# Mutational analysis of an antibody Fv directed at HemY

The target was the heme biosynthesis protein HemY from Bacillales.

Target sequence: MRCKVTLAAKKQIQAILKEQTDTNLKLRVYVTEAHGDHAHYGIGLDYRSQNDVVNAATPGVEVLLEKNNEFLNDIVIDYDPAQSSFIINNPRHGHHHH

Starting Fv, with heavy (HC) and light (LC) chains each numbered sequentially: VH: EVQLVQSGAEVKKPGSSVKVSCKASGGNFRKYAISWVRQAPGQGLEWMGGIIPIFGTRNYAQKFQGRVTITADESTSTAYMELSSLRSEDTAVYYCARLDLESMWSFDSWGQGTLVTVSS VL: NFMLTQPHSVSESPGKTVTISCTRSSGSIGDYFVYWYQQRPGSAPTTVIYRNDKRRSGVPDRFSGSIDSSSNSASLTISGLKTEDEADYYCQSYELGFSHLVFGGGTKLTVL

Predicted starting complex, target first:
């Protein structure tokens, strides 16, 4: 399962996690809703379970993703500092959030 | 110690909206998620939704999707819940509750509750 | 979505032990943390157990939580019952990333 994290997102994720004392907490991206060929995404902190893949393709950032969820494959995690918000893009299933 | 102070009780007519505030004092607002939980008279706790201010993430229970809007203002450490198209079955005590991101997502502080009465 | 089912009420005598069950309808109980809350009449709930079996600070050690994978359930056990333990008790769990939280229906504990 592939997940890309932009430099803007990496910086923000590392800043958030640096404020946490529990090093077992990781970033999680999840599907909140799916409609046909596109999905809506959420982002938060969570602990790894046996149902997770830990994506570590971006050095210094680990992301929890639910196994076997096709809407989580090939996602791009970005951050817009002007809006202070994360943006989750899925190029295989189209964009649905700025 | 962190305290959550909610806005006062409201009486509303069917079809209107209500917006309840929840001000957090103490602690670091960036380290918390805020959830909204309601309790109708004589009934159990029902999760409505929540917000994680540092991510901007908003999650809503399916039952309330389309009627509830949850927001936060970090500068005032205040969260808001707005419920629209009110019906008599929306009469309940509405609680905000804090989820500490470092203490493993337990509700570690609860507001005092806000009674919303919807009557025709 | 999933449901958490609790008995509507339980009762027991002071000094005895009571167990309140919480059964998860779908997904494995062991994959998601369970939390327990106490609520007295007219008051907001308070956390007694977090992360399945950990007591919140100030909660007596006669309160304990456990998980049973074979029945797909969690339990709150209160030993040495006191009259002040009379309250409503709720379990709570979640789905991925705390994206959806669910409370059990609640259990009224009567201490007779």
């Amino acid at each position: 399962m592939r997940c890309k994290v932009t430099l803007a997102a990496k910086k923000q994720i590392q800043a958030i996690l640096k404020e946490q004392t529990d090093t077992n907490l990781k970033l999680r991206v999840y599907v909140t809703e799916a409609h046909g060929d596109h999905a809506h995404y959420g982002i938060g902190l969570d602990y790894r379970s046996q149902n997770d893949v830990v994506n570590a393709a971006t050095p210094g950032v680990e992301v929890l993703l639910e196994k076997n969820n096709e809407f989580l494959n090939d996602i791009v995690i970005d951050y817009d500092p002007a809006q202070s918000s994360f943006i989750i893009n899925n190029p295989r299933h189209g964009h649905h959030h700025h | 110690e962190v305290q959550l102070v909610q806005s006062g009780a409201e009486v509303k007519k069917p079809g209107s909206s209500v917006k309840v505030s929840c001000k957090a004092s103490g602690g670091n607002f960036r380290k918390y998620a805020i959830s909204w939980v309601r309790q109708a008279p004589g009934q159990g706790l029902e999760w409505m939704g929540g917000i994680i201010p540092i991510f901007g993430t908003r999650n809503y229970a399916q039952k309330f999707q389309g009627r509830v809007t949850i927001t936060a203002d970090e500068s005032t450490s205040t969260a808001y819940m707005e419920l629209s198209s009110l019906r008599s079955e929306d009469t309940a005590v509405y609680y905000c509750a804090r989820l500490d991101l470092e203490s493993m997502w337990s509700f570690d502080s609860w507001g005092q509750g806000t009674l919303v009465t919807v009557s025709s | 979505n999933f449901m958490l089912t609790q008995p509507h009420s339980v009762s027991e005598s002071p000094g005895k032990t009571v167990t309140i069950s919480c059964t998860r309808s779908s997904g494995s109980i062991g994959d998601y943390f369970v939390y327990w809350y106490q609520q007295r009449p007219g008051s907001a709930p308070t956390t007694v157990i977090y992360r399945n079996d950990k007591r919140r600070s100030g909660v007596p050690d006669r309160f304990s939580g456990s998980i049973d994978s074979s029945s797909n359930s969690a339990s709150l056990t209160i030993s040495g019952l006191k009259t002040e333990d009379e309250a409503d008790y709720y379990c709570q769990s979640y789905e991925l990333g705390f994206s959806h939280l669910v409370f059990g229906g609640g259990t009224k504990l009567t201490v007779l």

All structures were computer models, and their binding was predicted rather than measured.

## CDR-H2 and CDR-L2

The first mutant combined HC F55H with LC R51I and was expected to be a weaker binder than the starting design. HC F55 had nestled among target I16, L27, I43, G44, L45 and F86, while LC R51 had grazed target D22 and Y47. The mutant could not be placed reliably. Histidine plausibly suited that hydrophobic patch poorly, although either mutation could have been responsible.

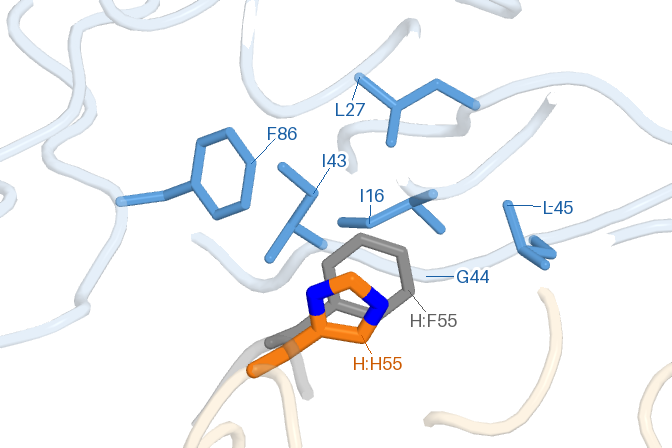
HC F55H overlaid on the earlier pose near target I16, L45 and F86, with the old side chain gray, the new one orange and target residues blue. Dashes in these pictures mark polar contacts in a single prediction; the discussion ignores those that don't recur across predictions.

## CDR-H3, CDR-L1 and CDR-L3

With HC E102S, HC W105Y, LC F33Y and LC S99F, predicted affinity increased, and this mutant became the incumbent. HC S102 exchanged packing against target T21 for a backbone hydrogen bond to target Y47. Whereas HC W105 had rested on target L45, the tyrosine packed against and hydrogen-bonded to target D46. LC Y33 stayed against target Y47, LC F99 only brushed target Y30, and HC K31 gained a salt bridge to target E19. The new polar contacts may have helped, but no mutation was tested alone.

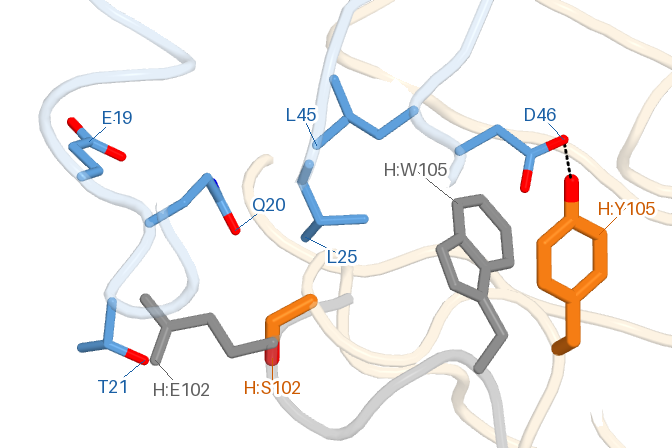
HC E102S and HC W105Y near target T21, L45 and D46.

LC E95M left predicted binding essentially unchanged. Neither side chain at this CDR-L3 position made a steady contact with the target, which probably explained why the charge was dispensable.

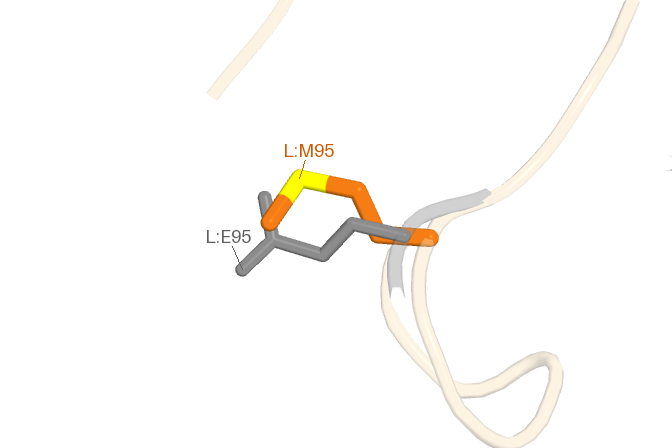
LC E95M, with no target residue close enough to draw.

The neighboring LC Y94N also made little difference to predicted affinity. The tyrosine had only skimmed target D46, so little was apparently lost when asparagine made no lasting contact.

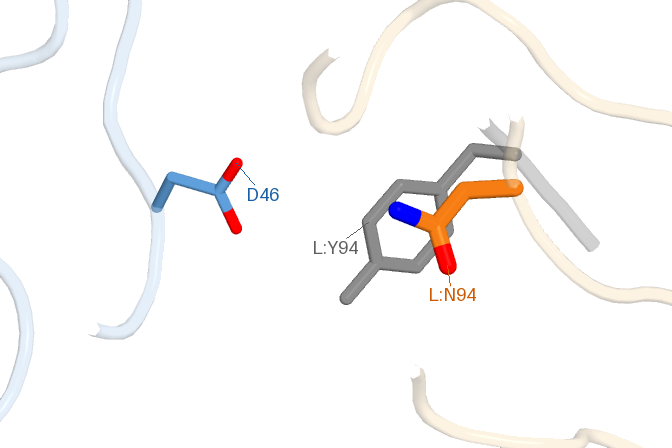
LC Y94N beside target D46.

## CDR-H2 along the target strand

HC I52R with HC T57R was predicted to destabilize the complex severely. HC T57 had hydrogen-bonded to the backbone of target I43, a residue that HC I52 touched lightly. No dependable pose emerged, perhaps because two long, charged side chains could not fit beside the hydrophobic patch.

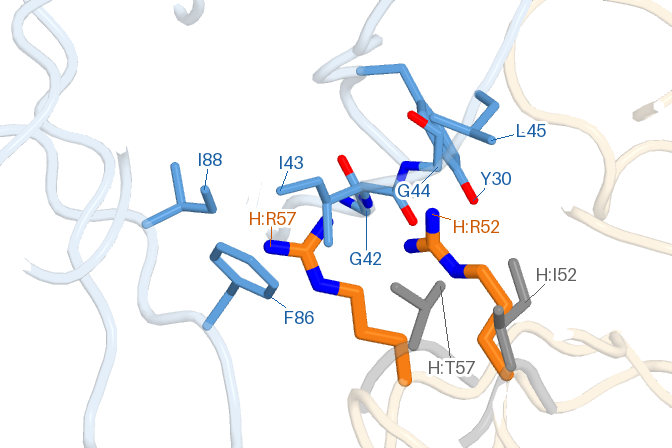
HC I52R and HC T57R overlaid on the earlier pose near target Y30, I43 and F86.

## The loops around target D46 and Y47

After LC G97F, predicted affinity stayed about the same. Glycine had lain at the edge of target R28 and Y30, whereas phenylalanine packed against target D46 and formed a backbone hydrogen bond to it. Loss of the bond between HC S102 and target Y47 may have offset this gain.

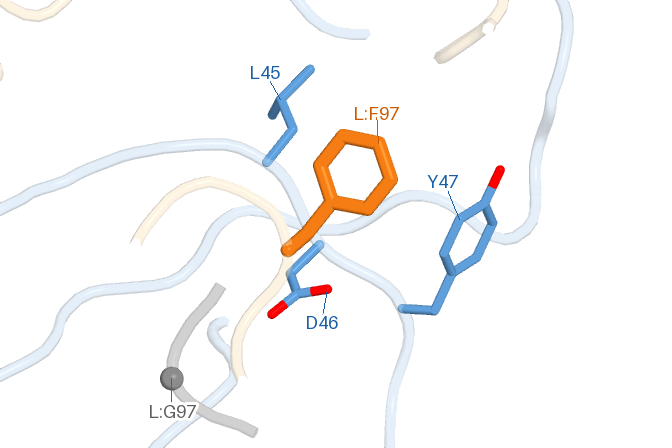
LC G97F near target L45, D46 and Y47, with the old binder overlaid on the new pose.

A mutant carrying LC Y32F, LC Y33F, LC L96Y and LC F99H was expected to bind about as well as the incumbent. LC Y96 kept the leucine's contact with target E66, reached target R28 and hydrogen-bonded to target N51. LC H99 lay against target Y30, LC F33 still met target Y47, and LC F32 made no steady contact. Some HC contacts were lost as others formed, suggesting a redistribution with no net benefit.

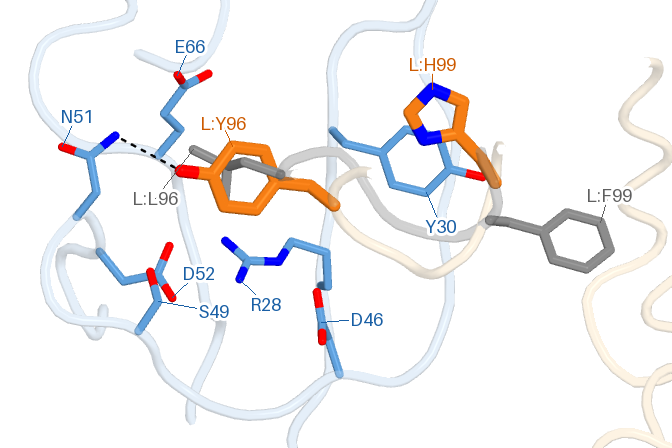
LC L96Y and LC F99H near target R28, Y30, N51 and E66.

For HC I54M, HC Y105M, LC Y33F and LC G97Y together, predicted binding was again unchanged. HC M54 and LC F33 preserved packing against target I16 and Y47, respectively. HC M105 gave up the tyrosine's hold on target D46, but LC Y97 now packed there, possibly in compensation.

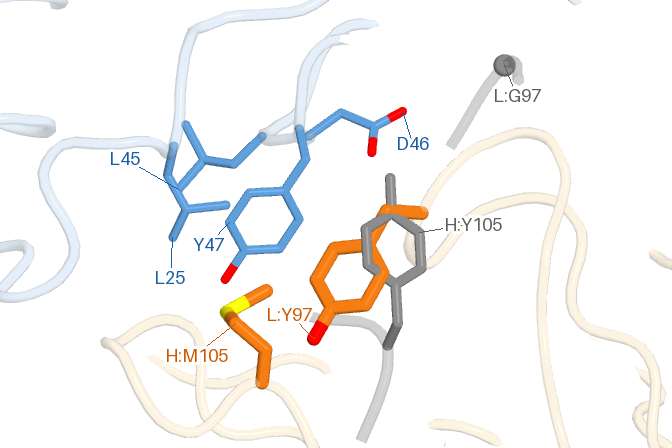
LC G97Y and HC Y105M near target L45, D46 and Y47, with the old binder overlaid on the new pose.

HC M104P was predicted to boost binding and was carried forward. Methionine had contacted target L45, while proline fitted against target L25, L45 and Y47. Its compact ring seemed to match this largely nonpolar surface, and its restricted backbone may also have steadied CDR-H3.

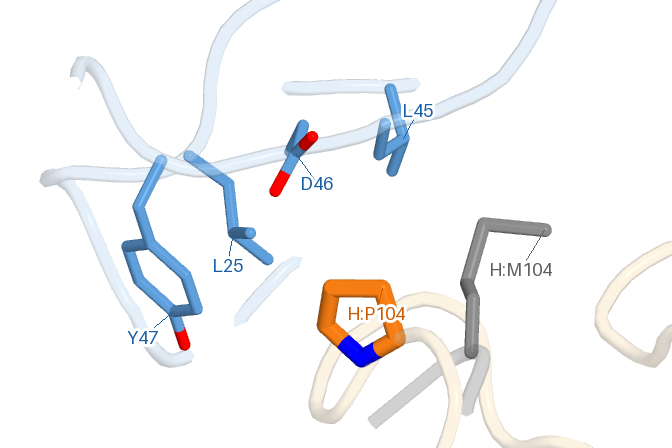
HC M104P among target L25, L45, D46 and Y47.

## CDR-L2 and CDR-L3

When LC R51I was introduced alone, predicted affinity decreased. In the incumbent, the arginine formed a salt bridge with target D22 and both hydrogen-bonded to and packed against target Y47. Isoleucine, shorter and uncharged, kept none of these contacts. This mutation may therefore also have contributed to the first mutant's decline.

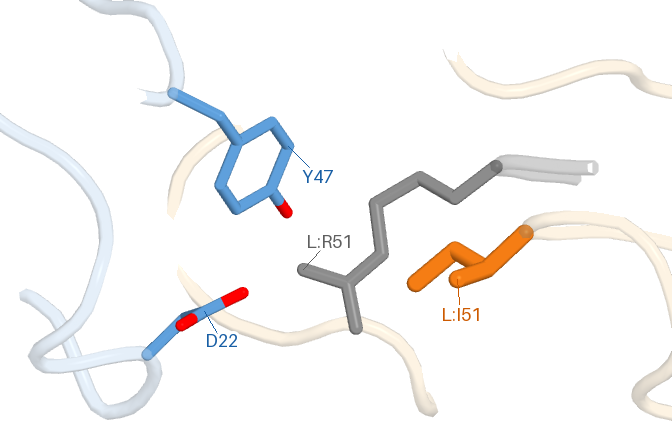
LC R51I near target D22 and Y47.

Pairing LC L96P with LC F98A improved predicted binding and gave a new incumbent. LC position 96 shifted from target R28 to S49, and LC position 98 from target T32 and E33 to Y30. Elsewhere, HC R30 gained a hydrogen bond to the backbone of target S84, and LC Y94 met target Y47. Smaller residues may have let CDR-L3 settle more favorably, though their separate contributions were unresolved.

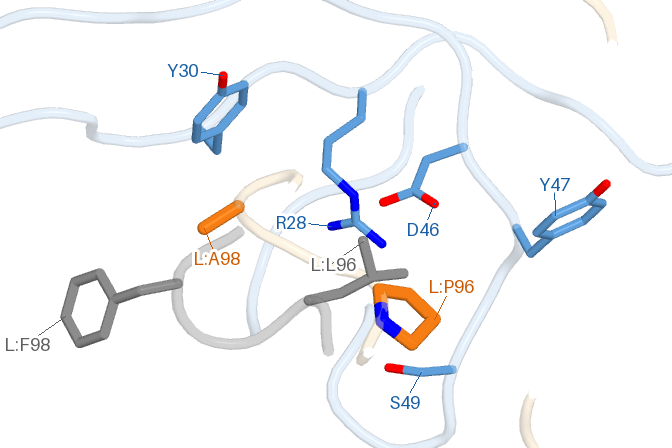
LC L96P and LC F98A near target R28, Y30 and S49, with the old binder overlaid on the new pose.

## Contacts across both chains

The combination of HC F55P, HC T57I, LC Y33I and LC R51K was expected to be a far weaker binder. It removed the aromatic ring from the hydrophobic patch, the threonine bonded to target I43, the tyrosine against target Y47 and the arginine paired with target D22. The mutant had no trustworthy pose, and the damage could not be apportioned.

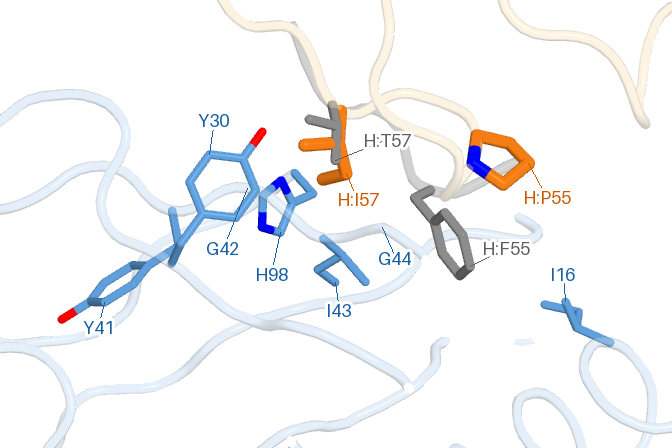
HC F55P and HC T57I overlaid on the earlier pose near target I16, Y30 and I43.

HC L99F with LC A98S had no appreciable effect on predicted binding. HC position 99 lacked a steady target contact before and after, while LC S98 loosened the alanine's packing against target Y30. HC S102 lost hydrogen bonds to target Q20 and T21 at little apparent cost.

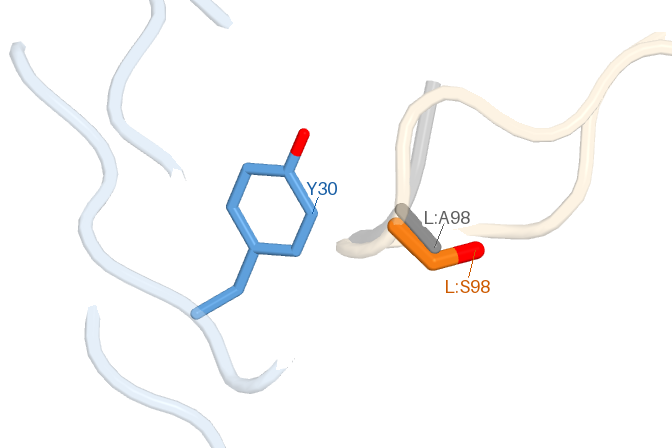
LC A98S beside target Y30.

Together, HC R58D and LC G97Q were predicted to diminish binding sharply. HC position 58 remained only marginally in contact with target T32. LC Q97 engaged target E66 in place of the glycine's backbone hydrogen bond to target D46, and HC T57 and HC N59 lost contacts with target Y30. The charge reversal may have disturbed CDR-H2, or the glutamine may have shifted CDR-L3, although bulky residues had been tolerated at LC position 97 earlier.

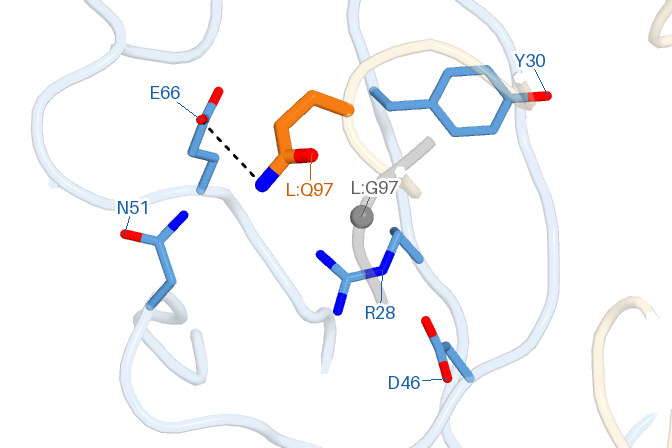
LC G97Q near target Y30, D46 and E66.

With HC K31Y, LC Y33S, LC P96H and LC F99Y, predicted binding was greatly reduced. HC Y31 still touched target E19 but could not form the salt bridge, while LC S33 and LC H96 lost the packing against target Y47 and S49, respectively. LC F99 had by now lain across target Y30, G44, L45 and D46, and tyrosine traded part of that packing for a hydrogen bond to the backbone of target L45. The combined losses probably outweighed this bond.

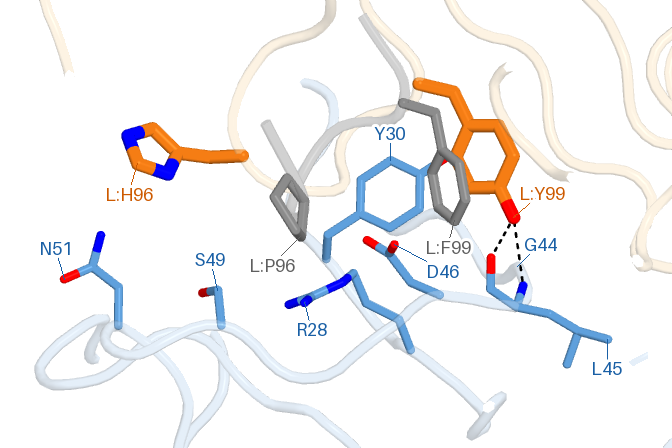
LC F99Y and LC P96H near target Y30, L45, D46 and S49.

HC S103N with LC Y32K was predicted to stabilize the complex, and both mutations were retained. Neither original residue had made a steady target contact, nor did LC K32, and HC N103 merely grazed target Y47. CDR-L3 even lost some contacts with target Y30, D46 and Y47, so the contacts did not explain the improvement.

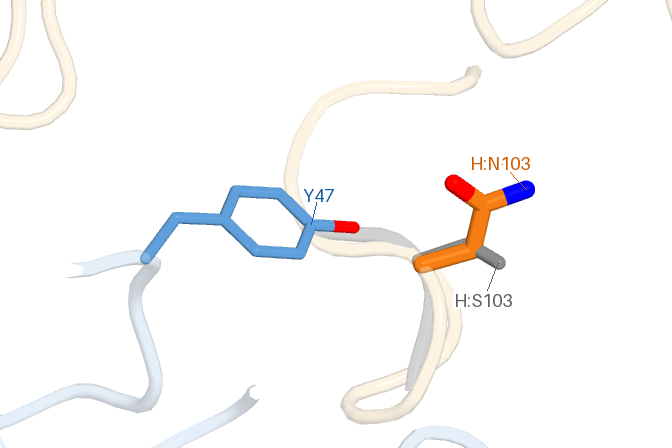
HC S103N beside target Y47.

## The interface as a whole

This last mutant was the best overall. It had a confidently modelled interface and was expected to be a much stronger binder than the starting Fv. It carried HC E102S, S103N, M104P and W105Y, together with LC Y32K, F33Y, L96P, F98A and S99F.

Final sequence: VH: EVQLVQSGAEVKKPGSSVKVSCKASGGNFRKYAISWVRQAPGQGLEWMGGIIPIFGTRNYAQKFQGRVTITADESTSTAYMELSSLRSEDTAVYYCARLDLSNPYSFDSWGQGTLVTVSS VL: NFMLTQPHSVSESPGKTVTISCTRSSGSIGDKYVYWYQQRPGSAPTTVIYRNDKRRSGVPDRFSGSIDSSSNSASLTISGLKTEDEADYYCQSYEPGAFHLVFGGGTKLTVL

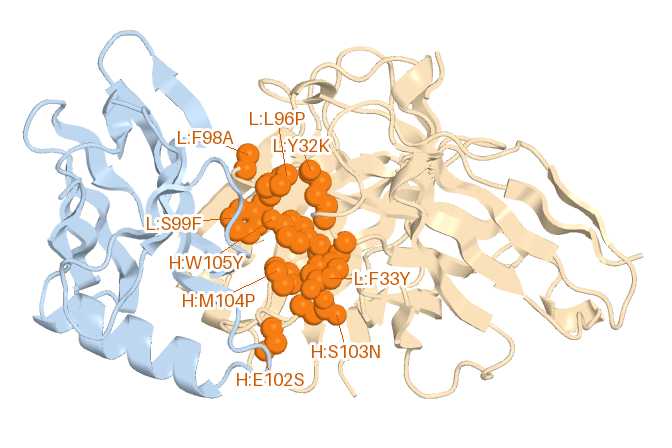
The final complex, with the target pale blue, the binder pale orange and side chains that differ from the start as orange spheres.

The predictions favored a large hydrophobic ring, HC F55, in the patch around target I16, L45 and F86. It was flanked by nonpolar HC I54 and by small polar residues, HC T57 and HC N59, bonded to the target I43 backbone and target Y30. The case for these positions rested on recurring contacts and combined mutations. Single mutations gave clearer support for proline at HC 104, against target L25 and Y47, and arginine at LC 51, opposite target D22.

The favored designs also placed lysine at HC 31 against target E19, serine at HC 102 near target Q20 and T21, and tyrosine or phenylalanine at LC 33 against target Y47. Aromatic residues at HC 105 and LC 99 covered the region around target D46, although HC Y105 was replaceable in one combination. Compact residues at LC 96 and 98 were preferred as a pair.

The predictions disfavored isoleucine at LC 51, the pairing of HC R58D with LC G97Q, and combinations that replaced HC F55, crowded arginines beside it or removed the ring at LC 33. Added contacts along CDR-L3 did not reliably increase predicted affinity.